A tyrosine on an exposed β-strand marked the binding site, offering its backbone for strand pairing and its ring for packing. It belonged to the target, a DUF6514 family protein from Eubacteriales, whose sequence here may represent a single domain.

Target sequence: MLFNKVYVGEAVENTLQIQYFVIQRENFYGIGLEEATERGILCDYEYFTEEQEEALEVAKMLQQGSVTLTSMTEILDDYIQ

Starting minibinder of 81 residues: SEKRVYPLKGLSDEEIREELYEAYEFLKERGLDPRMAADLLEDIFIAIYEGIAALIFRVRYRGKRYTLKLDEDRNLYVEVN

Here is the predicted structure of the unmutated complex.
Amino acid sequence: MLFNKVYVGEAVENTLQIQYFVIQRENFYGIGLEEATERGILCDYEYFTEEQEEALEVAKMLQQGSVTLTSMTEILDDYIQ
Amino acid sequence: SEKRVYPLKGLSDEEIREELYEAYEFLKERGLDPRMAADLLEDIFIAIYEGIAALIFRVRYRGKRYTLKLDEDRNLYVEVN
Repeated sequence: MLFNKVYVGEAVENTLQIQYFVIQRENFYGIGLEEATERGILCDYEYFTEEQEEALEVAKMLQQGSVTLTSMTEILDDYIQ
Repeated sequence: SEKRVYPLKGLSDEEIREELYEAYEFLKERGLDPRMAADLLEDIFIAIYEGIAALIFRVRYRGKRYTLKLDEDRNLYVEVN
């Protein structure tokens, strides 16, 4: 992948491990979630800010709430408005 | 919202690059930063080569939301909201 990915933390939900990242391409920052499954890795990456500190704060919030790939976009929509 | 689907399963590398170029033009014409669009589609190509199970990119840029989703059947869905 042609972007920077910085590990923030992880959560386990129903035996599935979800890893949380801050992601970056040049001046675009965002968050990434990766879930390991039997069929491979599911990756969901969302760029939403030009501020690294905002991306880190959101990534920590998602990790602490054990947010899943299925709910990430709705939660982010509520956060950003 | 505007949507396109690019079926990639069974295509040669050259044919995939042609479809990704069409997706790039679609995103650029709808206001996504050209460098970001090009980089995201190059990462779609890399994901196909590396066998990632599924991949979603989202970008919130200048009041629009751009979504690229590569599913397990190698359909590329592109949406602009």

All structures and binding outcomes described here came from computation, and none from experiment.

In the starting model, the binder's second strand paired with the target from Cys43 to that tyrosine, Tyr47, while its second helix lay against the target's N-terminus, Arg25 and Phe28. Each variant was compared with the template, the best design up to that point.

## Variant 1: position 36

Changing Met36 to Phe in the binder's second helix was predicted to be neutral. The ring met the same target residues as methionine had (Arg25, Phe28 and Tyr47), and the starting design remained the template.

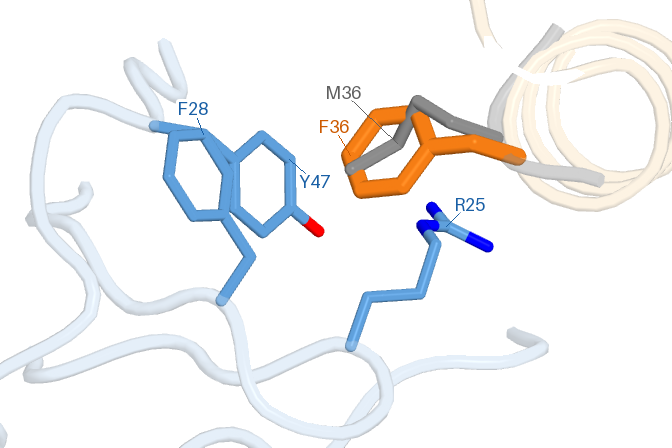
Met36 to Phe, with the old side chain gray, the new one orange, and target Arg25, Phe28 and Tyr47 blue. Here and below, any dashes link polar atoms that lie close in one sampled model; the discussion ignores those that don't recur across predictions.

## Variant 2: positions 58 and 72

Arg58 to Tyr with Glu72 to Trp gave a poorer predicted binder. In the strand, tyrosine kept the backbone pairing but lost a salt bridge to target Asp44 and a hydrogen bond to Thr73. In a loop, tryptophan traded a salt bridge with target Arg39 for packing against Arg39 and Leu42. Either lost charge could have been responsible.

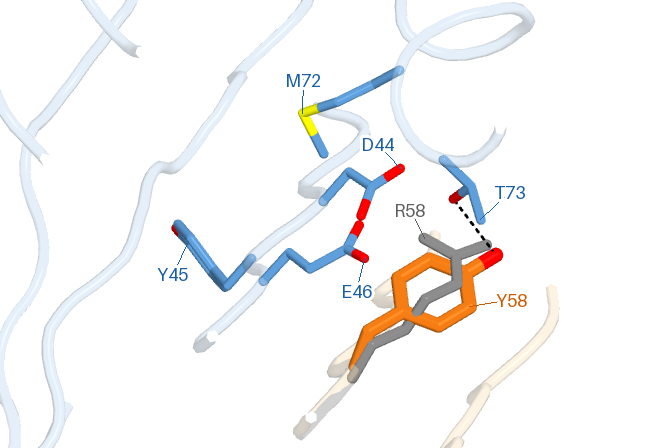
Arg58 to Tyr beside target Asp44, Glu46 and Thr73.

## Variant 3: position 25

Glu25 to Leu left predicted binding about the same. At this position in the binder's first helix, neither side chain made lasting contact with the target.

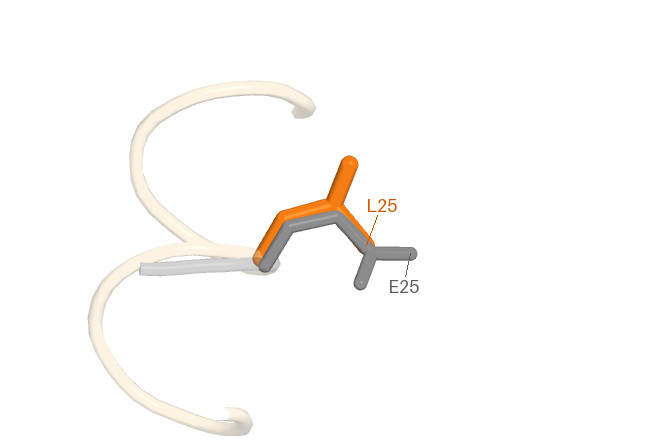
Glu25 to Leu, with no target residue near enough to show.

## Variant 4: positions 36 and 55

Together, Met36 to Phe and Leu55 to Phe were predicted to destabilize the complex severely. Position 36 kept its partners, while strand position 55 held target Met1 and Tyr45 but lost Cys43. Since Phe36 alone had been neutral, the likely cause was the ring at 55, perhaps too bulky for its space.

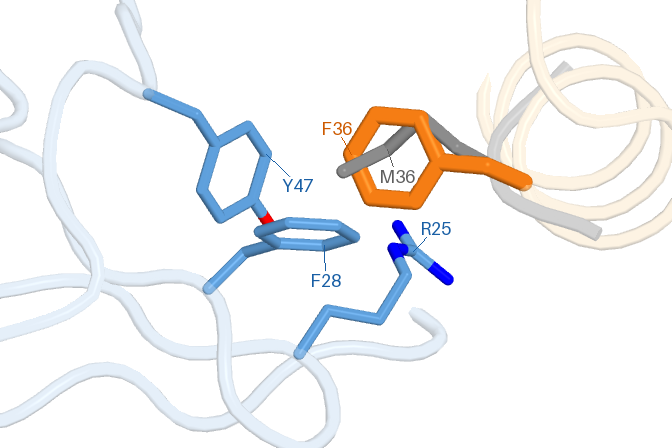
Met36 to Phe among target Arg25, Phe28 and Tyr47.

## Variant 5: positions 35 and 53

Arg35 to Lys with Ala53 to Phe produced a comparable predicted binder. Lysine preserved the helix's salt bridge to target Glu26. In the loop, phenylalanine extended alanine's contact with target Gly40 to Arg39 and Leu42, but the backbone hydrogen bond to target Ile41 disappeared, possibly cancelling the gain.

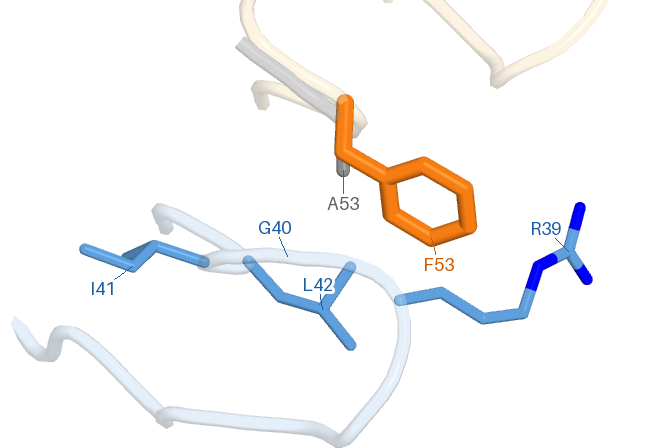
Ala53 to Phe beside target Arg39, Gly40, Ile41 and Leu42.

## Variant 6: positions 43 and 60

The combination of Asp43 to Trp and Arg60 to Thr was predicted to be strongly deleterious. In the helix, aspartate had touched the target's N-terminal residues, hydrogen-bonded to its Leu2 backbone and paired with its Arg25; tryptophan touched only Phe3. In the strand, threonine kept the backbone pairing but lost salt bridges to target Glu46 and Asp77 and contact with Phe48 and Ile80. The two effects could not be separated here.

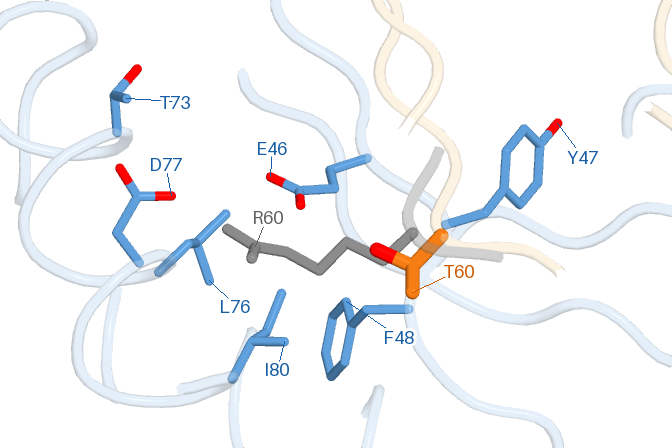
Arg60 to Thr near target Glu46, Phe48, Asp77 and Ile80.

## Variant 7: position 55

Leu55 to Val made little difference to predicted binding. The smaller side chain still rested against target Cys43 and Tyr45, and binder Phe57 took over its contact with target Met1.

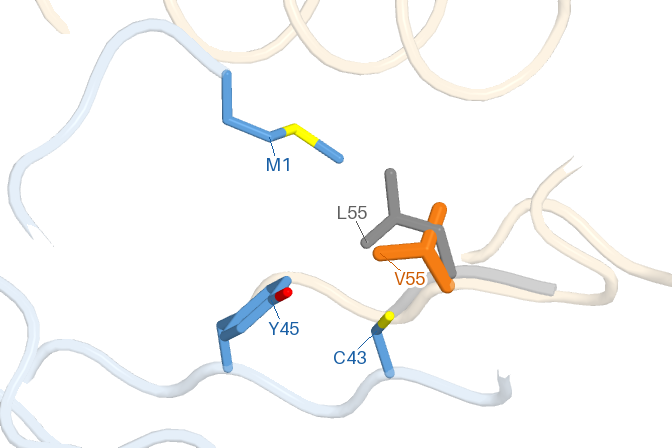
Leu55 to Val with target Met1, Cys43 and Tyr45.

## Variant 8: positions 53 and 57

Ala53 to Ser with Phe57 to Ile was predicted to destabilize the complex. Serine kept alanine's contacts and added a hydrogen bond to the backbone of target Arg39. In the strand, isoleucine met target Tyr47 instead of Phe3 and Tyr45, making lost aromatic packing the more plausible cause.

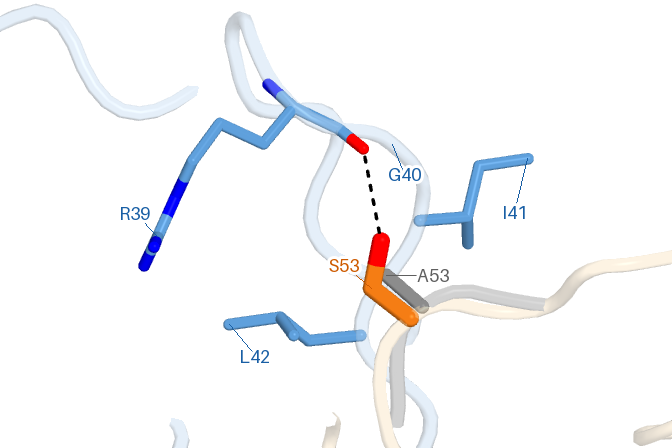
Ala53 to Ser beside target Arg39, Gly40 and Ile41.

## Variant 9: positions 52 and 57

With Ile52 to Leu and Phe57 to Leu, the design was a poorer predicted binder. Loop residue 52 left target Cys43 and only grazed Met1, while residue 57 kept target Tyr45 but lost Phe3. Suspicion again fell on the missing ring, although neither change was isolated.

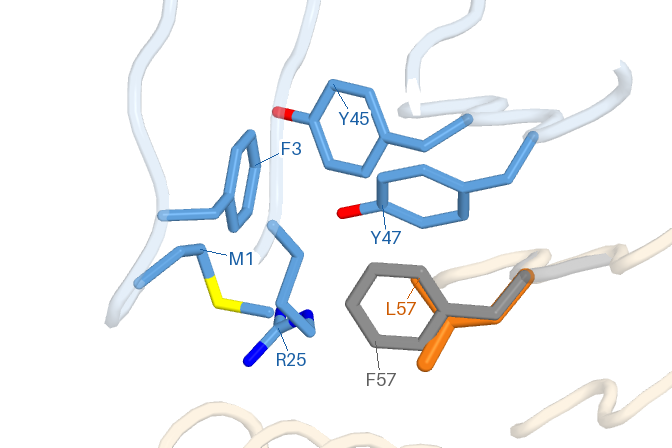
Phe57 to Leu among target Phe3, Tyr45 and Tyr47.

## Variant 10: position 60

Arg60 to Leu was predicted to be neutral. Leucine gave up the salt bridges to target Glu46 and Asp77 but still covered Phe48 and Ile80, and binder Arg58 switched from target Asp44 to Asp77. The charge at 60 therefore seemed dispensable.

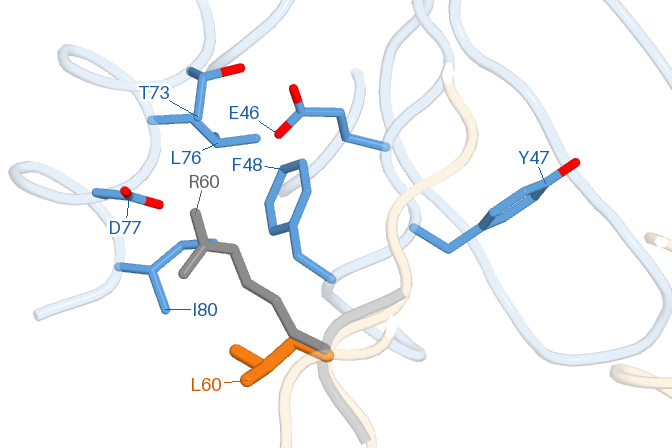
Arg60 to Leu near target Glu46, Phe48, Asp77 and Ile80.

## Variant 11: position 43

Asp43 to Met gave a far poorer predicted binder. Methionine retained only target Phe3, losing Met1, Leu2 and Arg25, and binder Glu42 and Leu55 also lost their hold on the target's N-terminus. A new salt bridge from binder Asp39 to target Arg25 did not compensate. A nonpolar group may have been ill suited to a spot bordered by exposed backbone and an arginine.

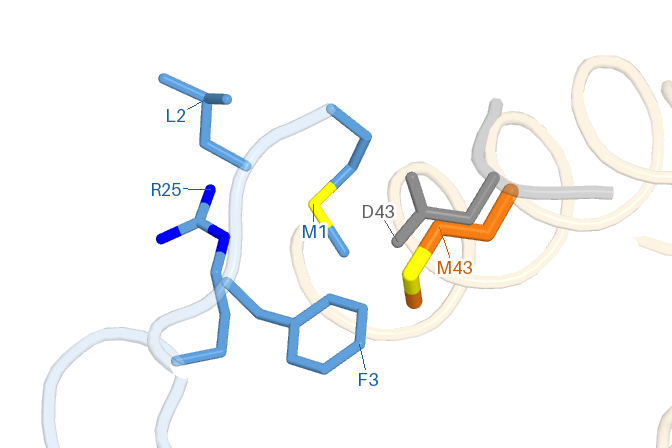
Asp43 to Met beside target Met1, Leu2, Phe3 and Arg25.

## Variant 12: positions 43 and 61

Asp43 to Gln with Tyr61 to Met left the predicted stability of the complex essentially unchanged. Strand residue 61 still touched target Phe28. Glutamine, like methionine at 43, kept only target Phe3, so its contacts did not explain the milder result. Its polarity may have helped, or Met61 may have compensated.

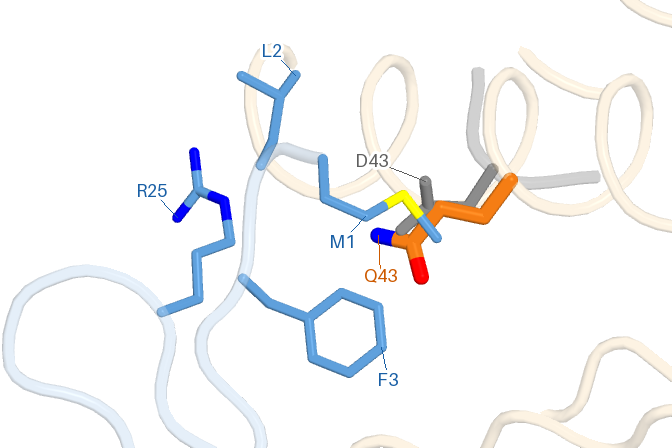
Asp43 to Gln beside target Met1, Leu2, Phe3 and Arg25.

## Variant 13: positions 53 and 55

Ala53 to Leu with Leu55 to Ile was predicted to stabilize the complex. Leu53 added packing against target Arg39 and Leu42 and, unlike phenylalanine, preserved the backbone hydrogen bond to target Ile41. Ile55 kept target Cys43 and Tyr45 while releasing Met1. The fuller loop packing was a plausible explanation, but neither change was tested alone. Both entered the template.

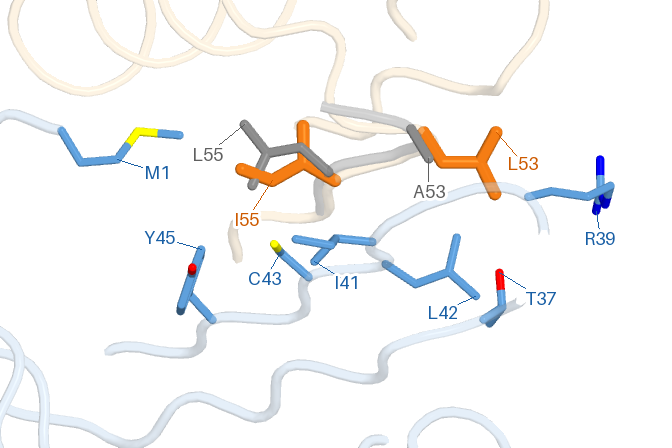
Ala53 to Leu and Leu55 to Ile along target Arg39, Ile41, Leu42, Cys43 and Tyr45.

## Variant 14: position 36

On the new template, Met36 to Phe was predicted to be beneficial and was carried forward. Its target partners remained Arg25, Phe28 and Tyr47, whose flat guanidinium and aromatic groups can suit a ring. The contacts did not reveal why the same change had been neutral earlier.

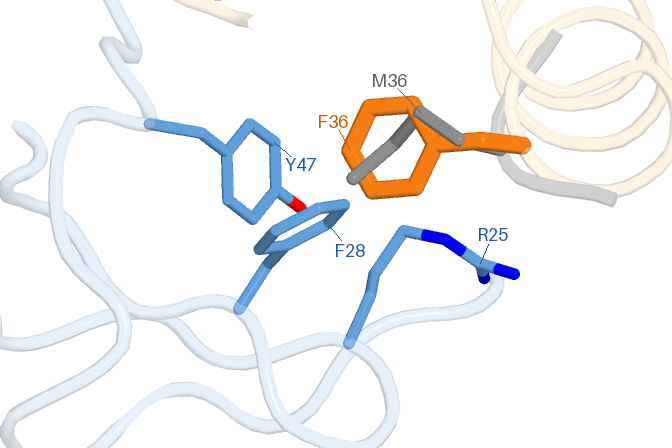
Met36 to Phe among target Arg25, Phe28 and Tyr47.

## Variant 15: positions 35 and 40

Arg35 to Lys with Leu40 to Ser was neither a better nor a poorer predicted binder. Lysine maintained the salt bridge to target Glu26, and helix position 40 merely brushed the target before and after. Binder Asp39 lost the salt bridge it made to target Arg25 in this template, at no evident net cost.

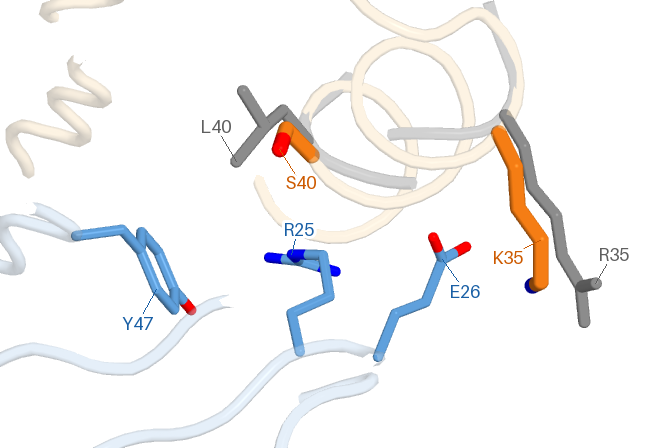
Arg35 to Lys and Leu40 to Ser near target Arg25, Glu26 and Tyr47.

## Variant 16: position 36

Phe36 to Ile was predicted to be deleterious. Isoleucine held target Phe28 but lost Arg25 and Tyr47, apparently lacking the reach of phenylalanine or methionine.

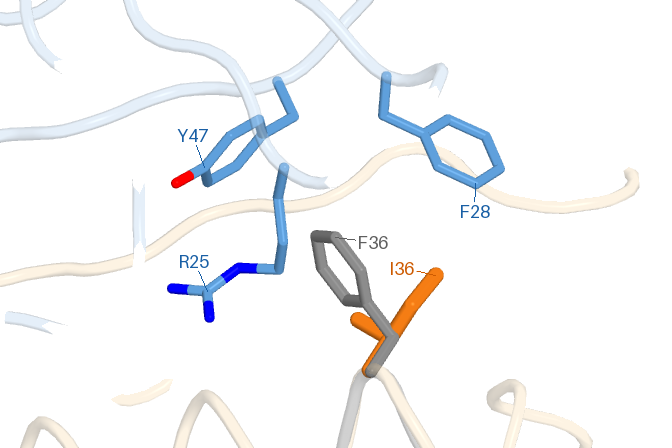
Phe36 to Ile among target Arg25, Phe28 and Tyr47.

## Variant 17: position 61

Changing Tyr61 to Trp yielded a similar predicted binder. Either ring lay against target Phe28, and the larger one found no further partner.

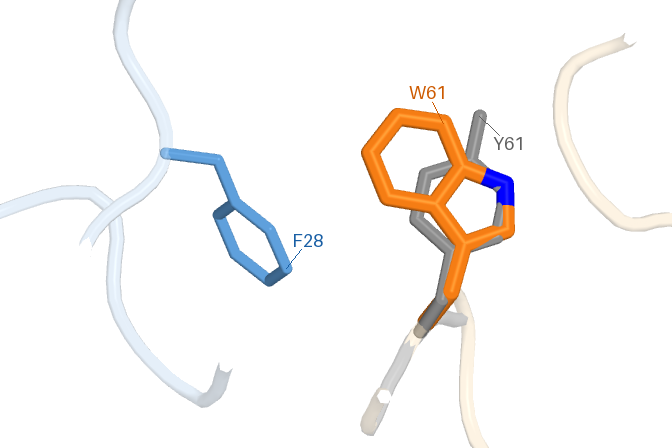
Tyr61 to Trp beside target Phe28.

## Variant 18: positions 58 and 60

Jointly, Arg58 to Lys and Arg60 to Glu were predicted to be neutral. Lysine left target Asp44 and Thr73 but formed a salt bridge with Glu46 and touched Leu76. Glutamate lost arginine's salt bridges and target Ile80, while keeping Phe48. The backbone pairing survived, and a positive charge at 58 may have sufficed for this acidic patch.

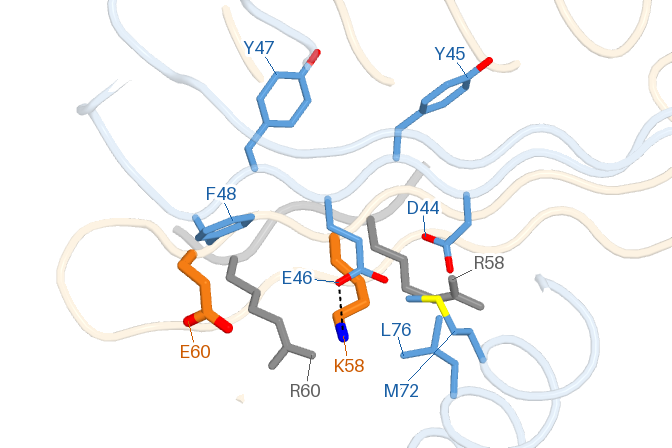
Arg58 to Lys and Arg60 to Glu near target Asp44, Glu46, Phe48 and Leu76.

## Variant 19: positions 43 and 58

Asp43 to Val with Arg58 to Tyr was predicted to destabilize the complex greatly. Valine still touched target Leu2 and Phe3 but lost Met1 and the hydrogen bond to the Leu2 backbone. Tyrosine lost target Asp44 and Thr73 and could form no substitute salt bridge. Both changes echoed earlier unfavorable variants, and either could have contributed.

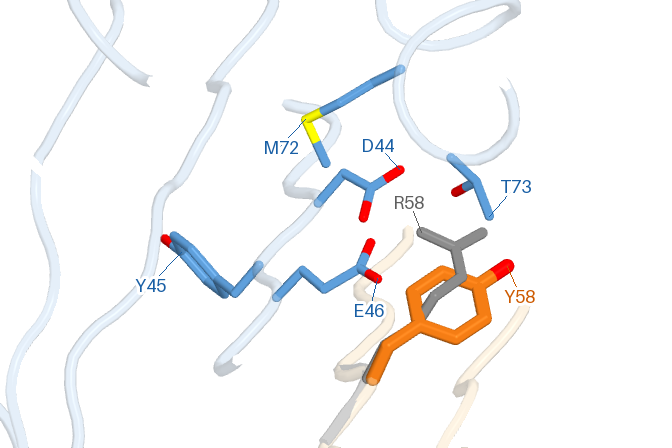
Arg58 to Tyr beside target Asp44, Glu46 and Thr73.

## The resulting design

Variant 14 was the best design overall and a far better predicted binder than the start. It carried Met36 to Phe, Ala53 to Leu and Leu55 to Ile, and its interface was modelled with confidence.

Final sequence: SEKRVYPLKGLSDEEIREELYEAYEFLKERGLDPRFAADLLEDIFIAIYEGILAIIFRVRYRGKRYTLKLDEDRNLYVEVN

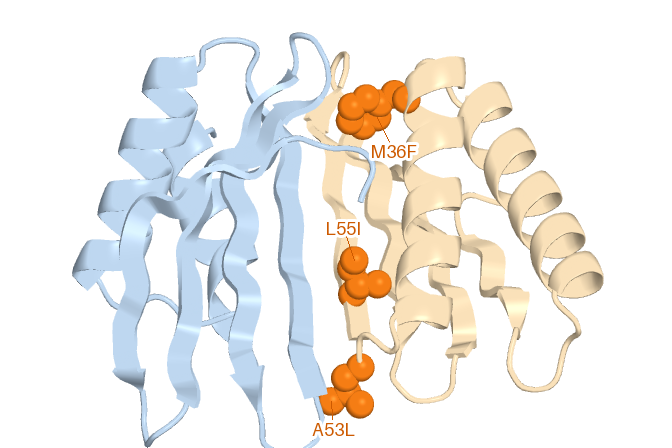
The final complex, with the target pale blue, the binder pale orange and the changed side chains as orange spheres.

## What the target asked of a binder

The predictions favored a binder strand paired through positions 54, 56, 58 and 60 with the backbone of target Cys43, Tyr45 and Tyr47. Leading into it, leucine at 53 and isoleucine at 55 did best as a pair, covering target Arg39, Leu42, Cys43 and Tyr45 while retaining the hydrogen bond to Ile41. With that pair present, phenylalanine was preferred at 36, spanning target Arg25, Phe28 and Tyr47.

The predictions also favored a polar side chain at binder position 43, beside the target's N-terminus. On the evidence of paired changes only, they supported an aromatic ring at 57 and a positive charge at 58. Binder positions 35, 40, 60 and 61 allowed some latitude. The choices to avoid were a hydrophobic residue at 43, a short branched one at 36 and, probably, an aromatic ring at 55.